# A minibinder interface on pyruvate:ferredoxin oxidoreductase

The target was a sequence from bacterial pyruvate:ferredoxin (flavodoxin) oxidoreductase, an enzyme that oxidatively decarboxylates pyruvate.

Target sequence: MPKKDLGLLAMTYGNIYVAKVAMGANTNQTVKAFVEAEAYPGPSLIIAYSHCIAHGINMTLGHQEQKKAVACGHWPLYRFDPRLTEQGKNPLQLDSKAPTIEFEEYAYGENRYRTLKQSKPEAAAKLIKLASNDAVKRYALMEQLANLNCDK

Starting binder, 63 residues: DIEEIKEFIKELEKIQDTVGENEAKIFELGGKEFLVVFPDEEPDPKELKELKKKINVLIENNN

Predicted starting complex, target first:
Amino acid sequence: MPKKDLGLLAMTYGNIYVAKVAMGANTNQTVKAFVEAEAYPGPSLIIAYSHCIAHGINMTLGHQEQKKAVACGHWPLYRFDPRLTEQGKNPLQLDSKAPTIEFEEYAYGENRYRTLKQSKPEAAAKLIKLASNDAVKRYALMEQLANLNCDK
Amino acid sequence: DIEEIKEFIKELEKIQDTVGENEAKIFELGGKEFLVVFPDEEPDPKELKELKKKINVLIENNN
Repeated sequence: MPKKDLGLLAMTYGNIYVAKVAMGANTNQTVKAFVEAEAYPGPSLIIAYSHCIAHGINMTLGHQEQKKAVACGHWPLYRFDPRLTEQGKNPLQLDSKAPTIEFEEYAYGENRYRTLKQSKPEAAAKLIKLASNDAVKRYALMEQLANLNCDK
Repeated sequence: DIEEIKEFIKELEKIQDTVGENEAKIFELGGKEFLVVFPDEEPDPKELKELKKKINVLIENNN
């Protein structure tokens, strides 16, 4: 499994409610995750998307960036509810769809990628390609995990 | 209870604008502690080790 994924790590504990959310991309899923986590009789971890706005500029576009992060597969939305295991169900519920936009479209909404493109365009292109591959693999892994209960 | 959660989410959005990257904070809602993380990117191995420590504290506090 890819290392450095906090959500995957937390799921290995088996007794932690884990959710990955994007408050500006899907408010209803965010509310649902907090409602379920509050009701869960054990520890809860919420992993919330953060867009880097180094100087607080462009706050109204922050929600658009969150939607792109979800839509490109970089930020899969999910809820891991250990209570479902007791019901014979897969505890992992994937709340976001397969990627519908390219990672590059998301990436250049972030200052760190734009700055790198200006100063070192070849390095930026290489990083974008690597990150795009990682985003595709990350979403595909979550999709496979969510379907483990003998679904078609 | 759902209105309390909606207000909490609004406060998280305000904090998100002022919180440093990869910070993890413990919040309390309805007498329950939540660990909320705002990662800029996936944590590197050192950051992950620190987050594991916070997860263990959260587990202990919810016994």

The site centred on a target strand running from S44 to Y49. The binder's second strand paired with it, while the first helix covered target M23, V31 and F34, and the second lay against target L6, L9, Y13 and P43. All structures and binding outcomes here were predictions, with no experimental measurement behind them. Each variant was built on, and compared with, the leading design at that point, termed the reference. Substitution positions refer to the binder.

## 1. Positions 32, 35 and 41

Changing K to F at position 32, L to R at position 35 and E to D at position 41 was predicted to be severely damaging. Binder K32 had hydrogen-bonded to target S44 and the backbone of Y40 and G42, which phenylalanine's ring cannot do. Binder L35 had rested on target L45, and E41 had formed a salt bridge with target R112. The variant could not be placed reliably, and no single substitution could be blamed.

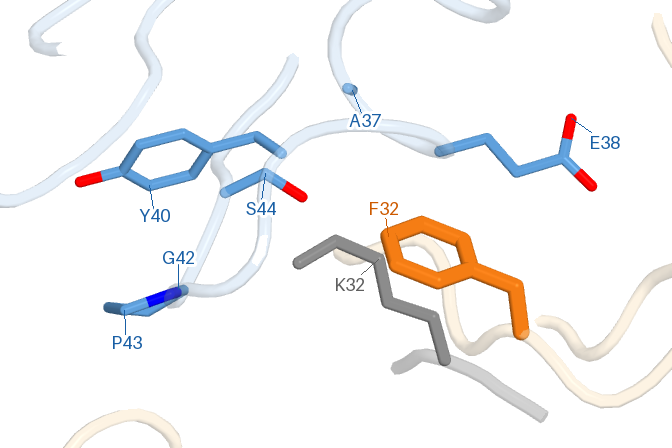
K to F at position 32 near target A37, E38, Y40, G42 and S44, with the old side chain gray, the new one orange and target residues blue. The close-ups each come from a single predicted structure, whose polar contacts are dashed; a bond that most other predictions lack is treated as absent in the text.

## 2. Position 38

Substituting F to L at position 38 was expected to enhance affinity. Leucine kept the contacts with target A48 and S50 but lost that with M23, which did not explain the gain. This variant became the reference.

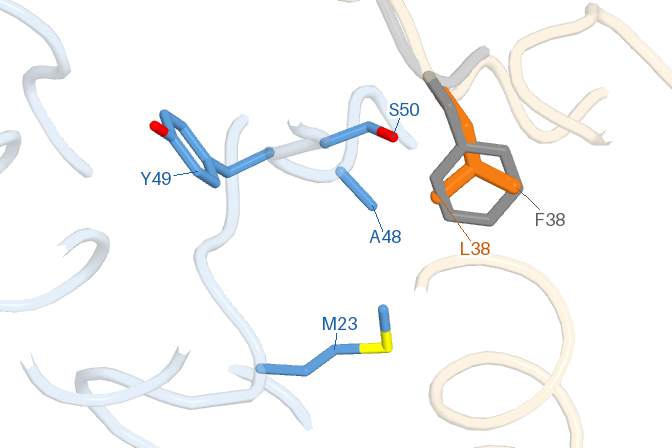
F to L at position 38, with target M23, A48, Y49 and S50.

## 3. Positions 18, 52 and 59

Together, T to E at position 18, K to Q at position 52 and I to V at position 59 were predicted to diminish binding. Position 18 remained marginal, position 52 still met target L9, and valine added target I16 to its neighbours Y13 and P43. Binder Q16 lost target M23, but hydrogen bonds appeared elsewhere, leaving the cause unclear.

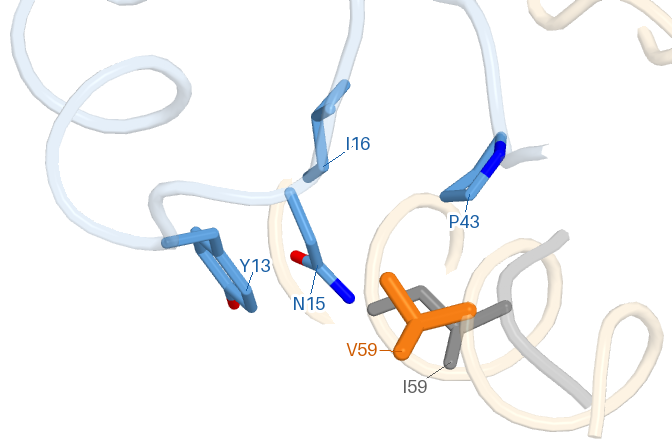
I to V at position 59, with target Y13, I16 and P43.

## 4. Positions 37, 42 and 52

A large loss of affinity was expected from V to F at position 37, E to Y at position 42 and K to F at position 52. No dependable complex emerged. Tyrosine could not preserve the salt bridge from binder E42 to target K20, and a ring replacing V37, beside target L6, may have crowded the paired strands.

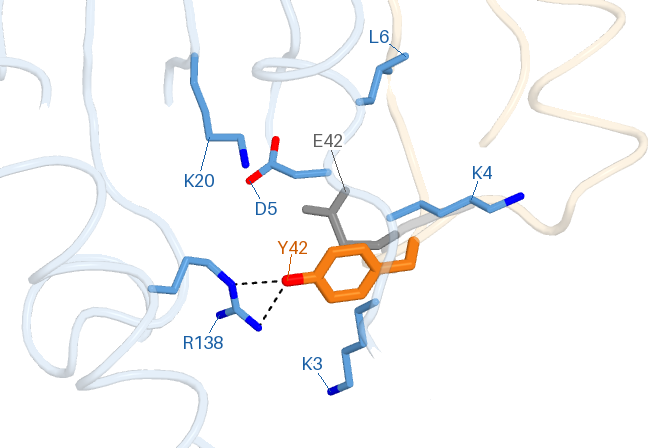
E to Y at position 42, with target K3, D5, L6 and K20.

## 5. Position 32

On its own, K to S at position 32 was predicted to be harmful, and the binder's placement became uncertain. Lysine had hydrogen-bonded to target S44 and the backbone of A37, Y40 and G42. Serine is polar but short, so the site probably required lysine's reach and its charged amine, which suits backbone carbonyls.

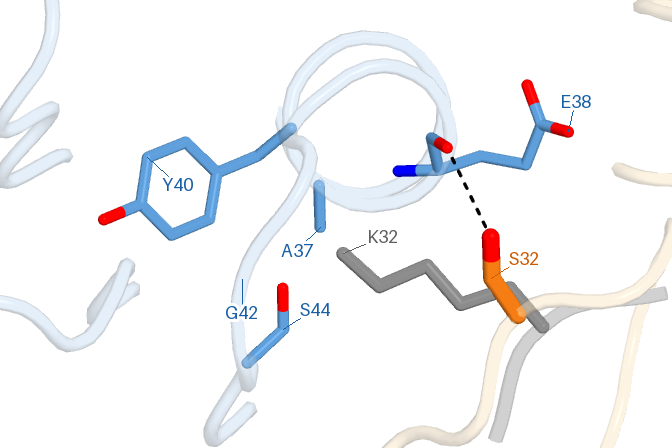
K to S at position 32, with target A37, Y40, G42 and S44.

## 6. Positions 29, 32 and 55

The combination of L to V at position 29, K to Y at position 32 and I to E at position 55 was predicted to be highly damaging. As with every replacement of binder K32, the binding mode was unresolved. Putting a charge where I55 had touched target Y13 may have added to the cost, whereas L29 had only grazed the target.

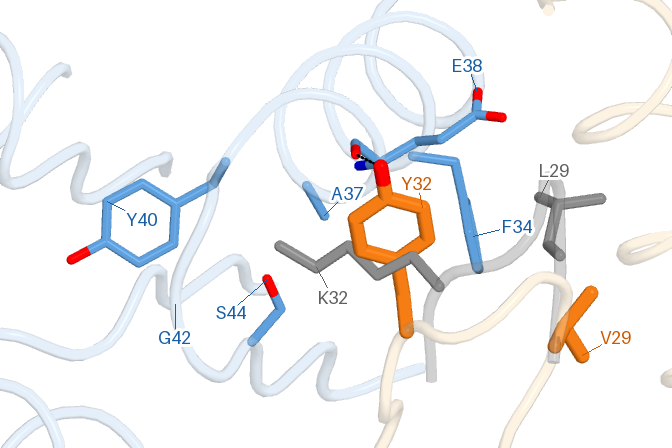
K to Y at position 32 and L to V at position 29, with target F34, E38, Y40, G42 and S44.

## 7. Positions 34, 37 and 42

Predicted binding diminished sharply with F to N at position 34, V to I at position 37 and E to M at position 42. No trustworthy arrangement was obtained. The binder's F34 had covered the target's F34, A37, E38 and S44, a patch that small, polar asparagine probably filled poorly. The salt bridge to target K20 was also forfeited, so the cause remained ambiguous.

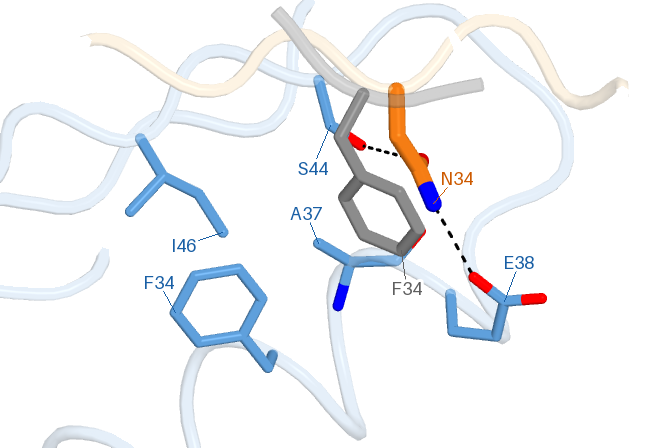
F to N at position 34, with target F34, A37, E38 and S44.

## 8. Position 44

The single substitution D to I at position 44 was expected to reduce affinity greatly, and it left the complex poorly defined. The aspartate had merely brushed target K3, so contacts offered no explanation. It may instead have supported the shape of the binder's own loop.

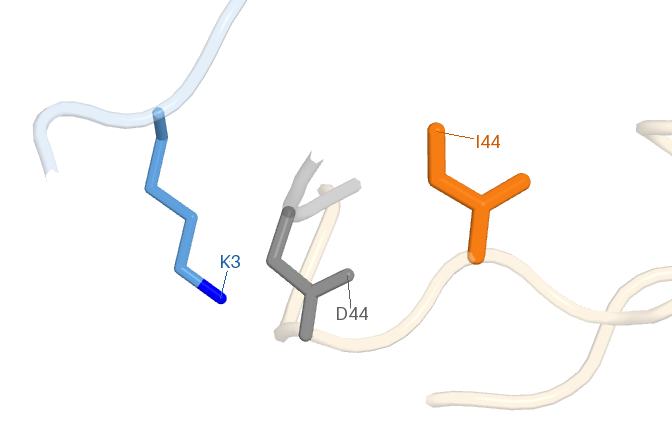
D to I at position 44, laid onto the reference pose, with target K3.

## 9. Position 39

Changing P to M at position 39 was predicted to boost binding greatly. Methionine retained proline's contacts with target I47 and W75, reached L6, and formed backbone hydrogen bonds with A48 and S50. Binder D40 also gained target Y49 and H74. Proline lacks a backbone NH, so its replacement probably extended the strand pairing while the flexible side chain filled hydrophobic space. The variant became the reference.

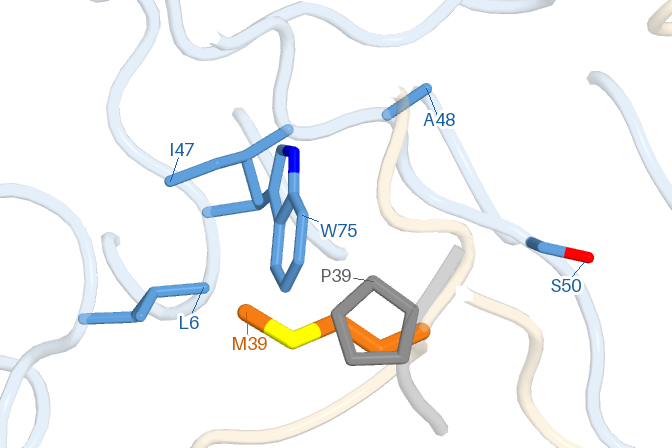
P to M at position 39, with target L6, I47, A48, S50 and W75.

## 10. Position 58

L to F at position 58 was predicted to be tolerated, with essentially no change. The ring stayed against target P43 but lost S44, suggesting that extra bulk offered little here. The reference was retained.

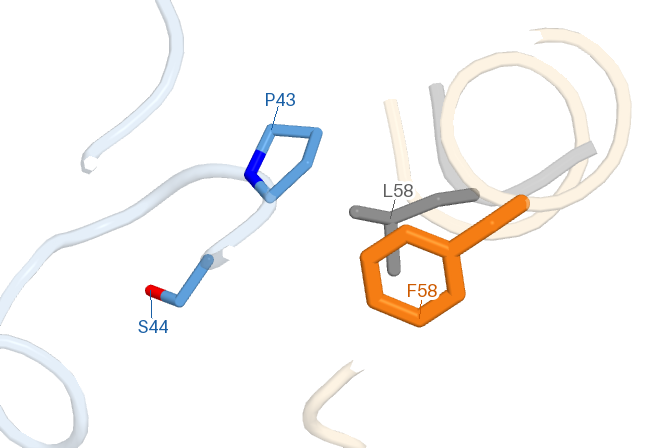
L to F at position 58, with target P43 and S44.

## 11. Positions 1, 34 and 35

Introducing D to R at position 1, F to V at position 34 and L to F at position 35 was predicted to be very harmful. Position 1 stayed peripheral and position 35 kept its strand pairing. Valine touched target S44 and I46 but abandoned F34, A37 and E38, again suggesting, without isolating the effect, that this patch needed a large side chain.

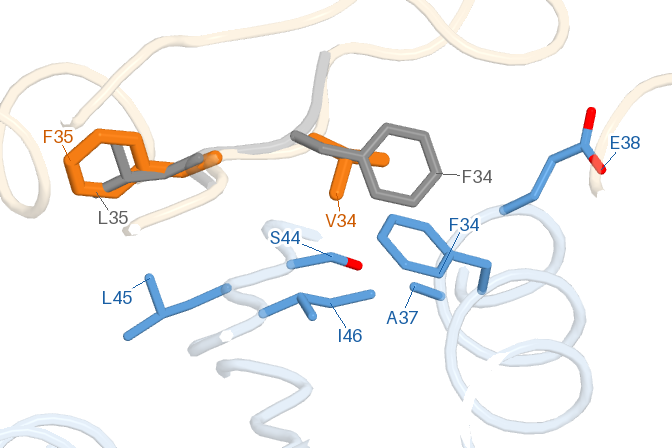
F to V at position 34 and L to F at position 35, with target F34, A37, E38, S44, L45 and I46.

## 12. Positions 13, 38 and 40

Affinity was expected to fall with E to N at position 13, L to I at position 38 and D to Y at position 40. The first two kept their respective contacts with target M23 and S50. Tyrosine met target R112 but gave up aspartate's contact with Y49 and hydrogen bonds to H55 and H74. That loss plausibly outweighed any relief of repulsion from target E110.

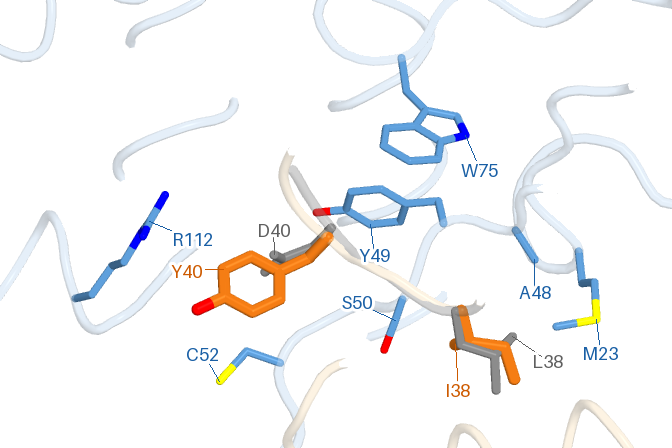
D to Y at position 40 and L to I at position 38, with target M23, Y49, S50 and R112.

## 13. Position 59

Alone, I to V at position 59 was predicted to be harmless but no improvement, and it was not adopted. Both residues contacted target Y13, I16 and P43. The decline in variant 3 therefore more likely involved its other substitutions.

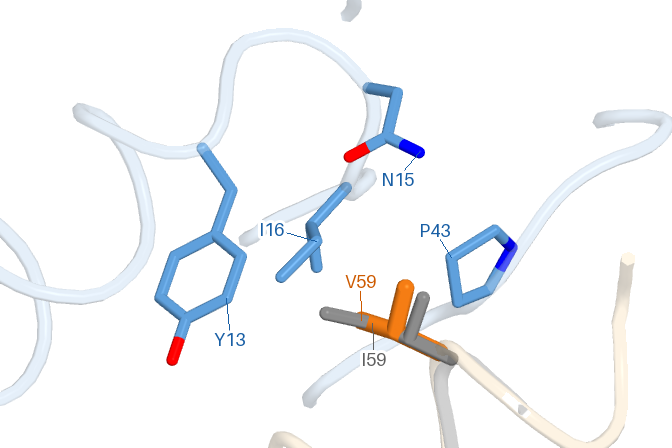
I to V at position 59, with target Y13, I16 and P43.

## 14. Position 35

In isolation, L to F at position 35 was predicted to be damaging. Contact with target L45 and pairing with S44 and I46 persisted, but binder F34 and L58 lost target S44, and I59 lost P43. The ring may have displaced its neighbours, and it probably contributed to the larger decline in variant 11.

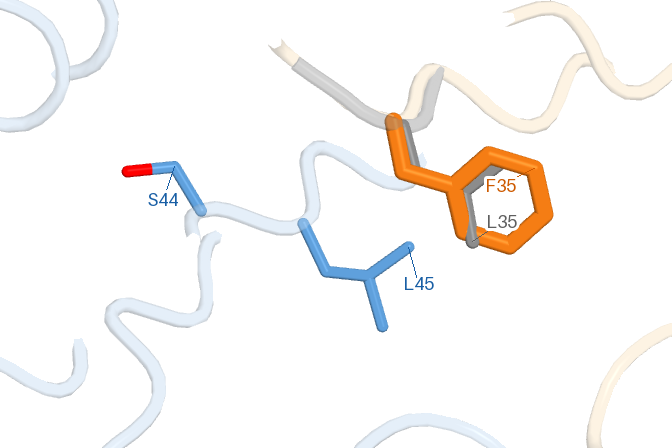
L to F at position 35, with target S44 and L45.

## 15. Position 55

I to F at position 55 was expected to reduce affinity. The ring added target A10 and I16 to the existing Y13 contact, yet binder K52 lost target L9 and L58 lost S44. The added bulk possibly pushed the second helix out of place.

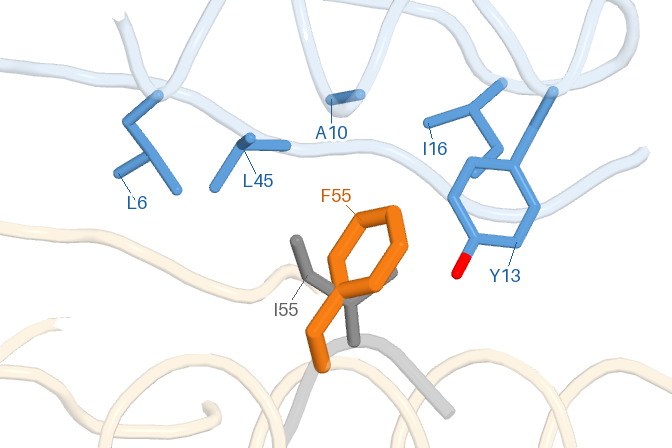
I to F at position 55, with target A10, Y13 and I16.

## 16. Positions 36, 38 and 58

Jointly, V to I at position 36, L to F at position 38 and L to F at position 58 were predicted to be advantageous. Isoleucine settled against target F34 and I46, which valine had scarcely reached. The restored F38 regained target A48, while F58 kept P43 but lost S44. Better filling at position 36 was a plausible, unisolated cause, and the preference at position 38 appeared to depend on context. All three passed into the new reference.

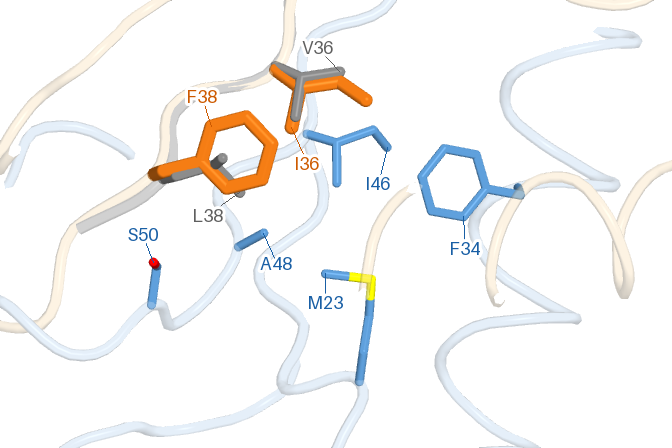
L to F at position 38 and V to I at position 36, with target F34, I46, A48 and S50.

## 17. Positions 13, 55 and 59

E to S at position 13, I to W at position 55 and I to F at position 59 were predicted to diminish binding severely. Serine lost the hydrogen bond to target H63 and most contact with M23, and F59 lost target Y13. Tryptophan engaged target L6, A10, Y13 and L45, but binder L48, L51 and F58 lost their holds on target L9, L6 and P43, respectively. As in variant 15, crowding along the helix seemed possible.

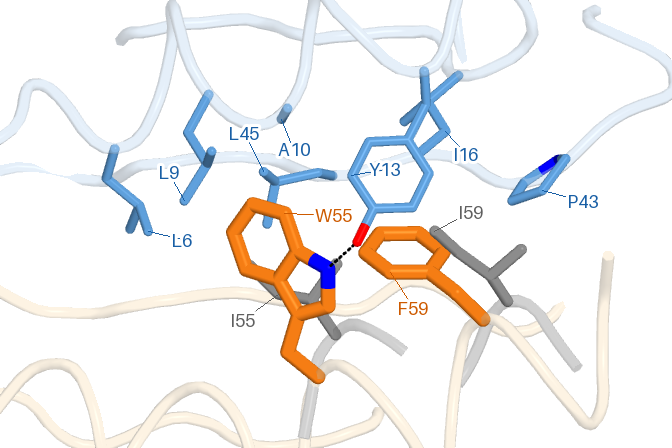
I to W at position 55 and I to F at position 59, with target L6, A10, Y13, I16, P43 and L45.

## 18. Position 59

In this reference, I to V at position 59 was again predicted to be tolerated, without benefit. Valine lost target Y13 but kept I16 and P43, which apparently sufficed. Isoleucine was retained.

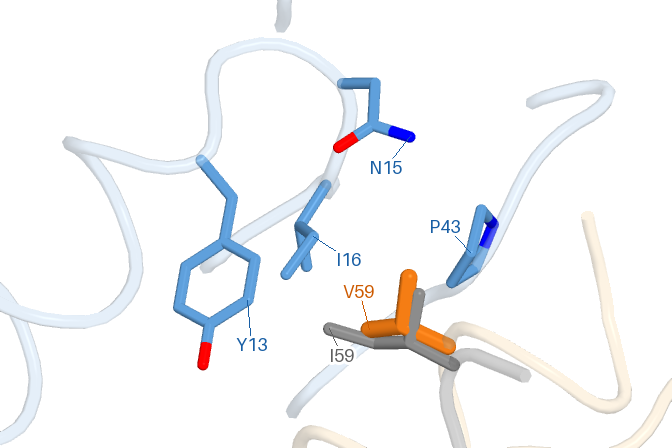
I to V at position 59, with target Y13, I16 and P43.

## 19. Positions 17, 21 and 29

The set D to H at position 17, E to Q at position 21 and L to H at position 29 was predicted to be helpful. H17 added target H51 and I53 to aspartate's M59 contact. Q21 stayed beside target C52 and hydrogen-bonded to the S50 backbone, while H29 bonded to target E38, which leucine had hardly reached. These additions probably underlay the gain, though their shares were not separable. The variant became the reference.

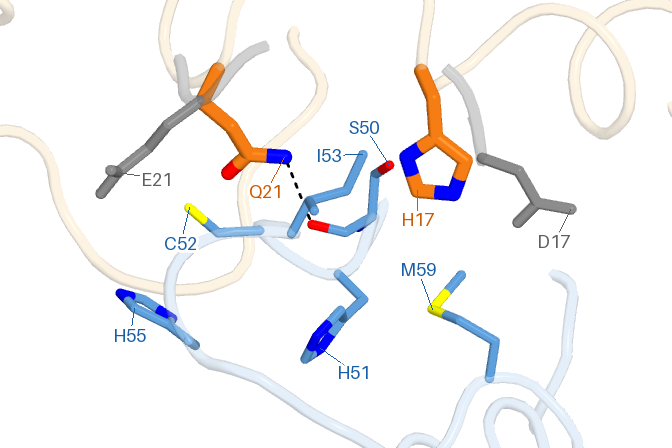
D to H at position 17 and E to Q at position 21, with target S50, H51, C52, I53 and M59.

## What the predictions favored

Variant 19 was the best design overall, with a confidently modelled interface and far better predicted binding than the start. It differed from the start by H17, Q21, H29, I36, M39 and F58.

Final binder: DIEEIKEFIKELEKIQHTVGQNEAKIFEHGGKEFLIVFMDEEPDPKELKELKKKINVFIENNN

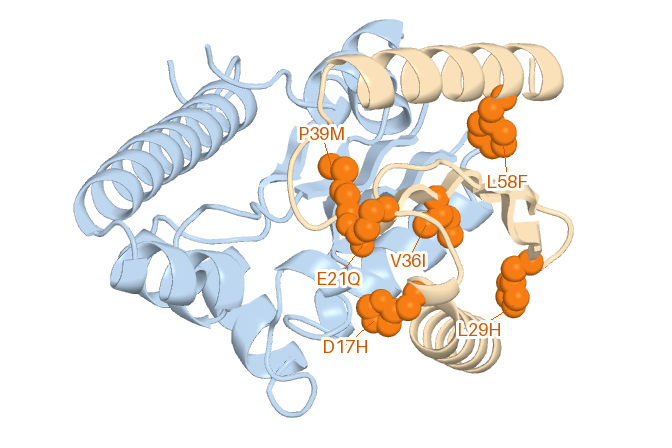
The final complex, with the target pale blue, the binder pale orange and side chains differing from the start as orange spheres.

The predictions favored a binder strand, positions 35 to 39, paired with the target from S44 to S50. Methionine at position 39, against target L6, I47 and W75, gave the clearest single gain. Lysine was preferred at position 32 and leucine at position 35. Combined substitutions suggested an aromatic residue at position 34, isoleucine at 36, acidic residues at 40 and 42, and hydrogen-bonding residues at 17, 21 and 29.

Binder I5, F8, I9 and L12, never varied, covered the hydrophobic face around target F34. On the second helix, isoleucine suited position 55, while position 58 accepted leucine or phenylalanine and position 59 isoleucine or valine. The predictions argued against proline at position 39, aromatic bulk at 35 or 55, replacing K32, and isoleucine in place of D44, despite that residue's slight contact with the target.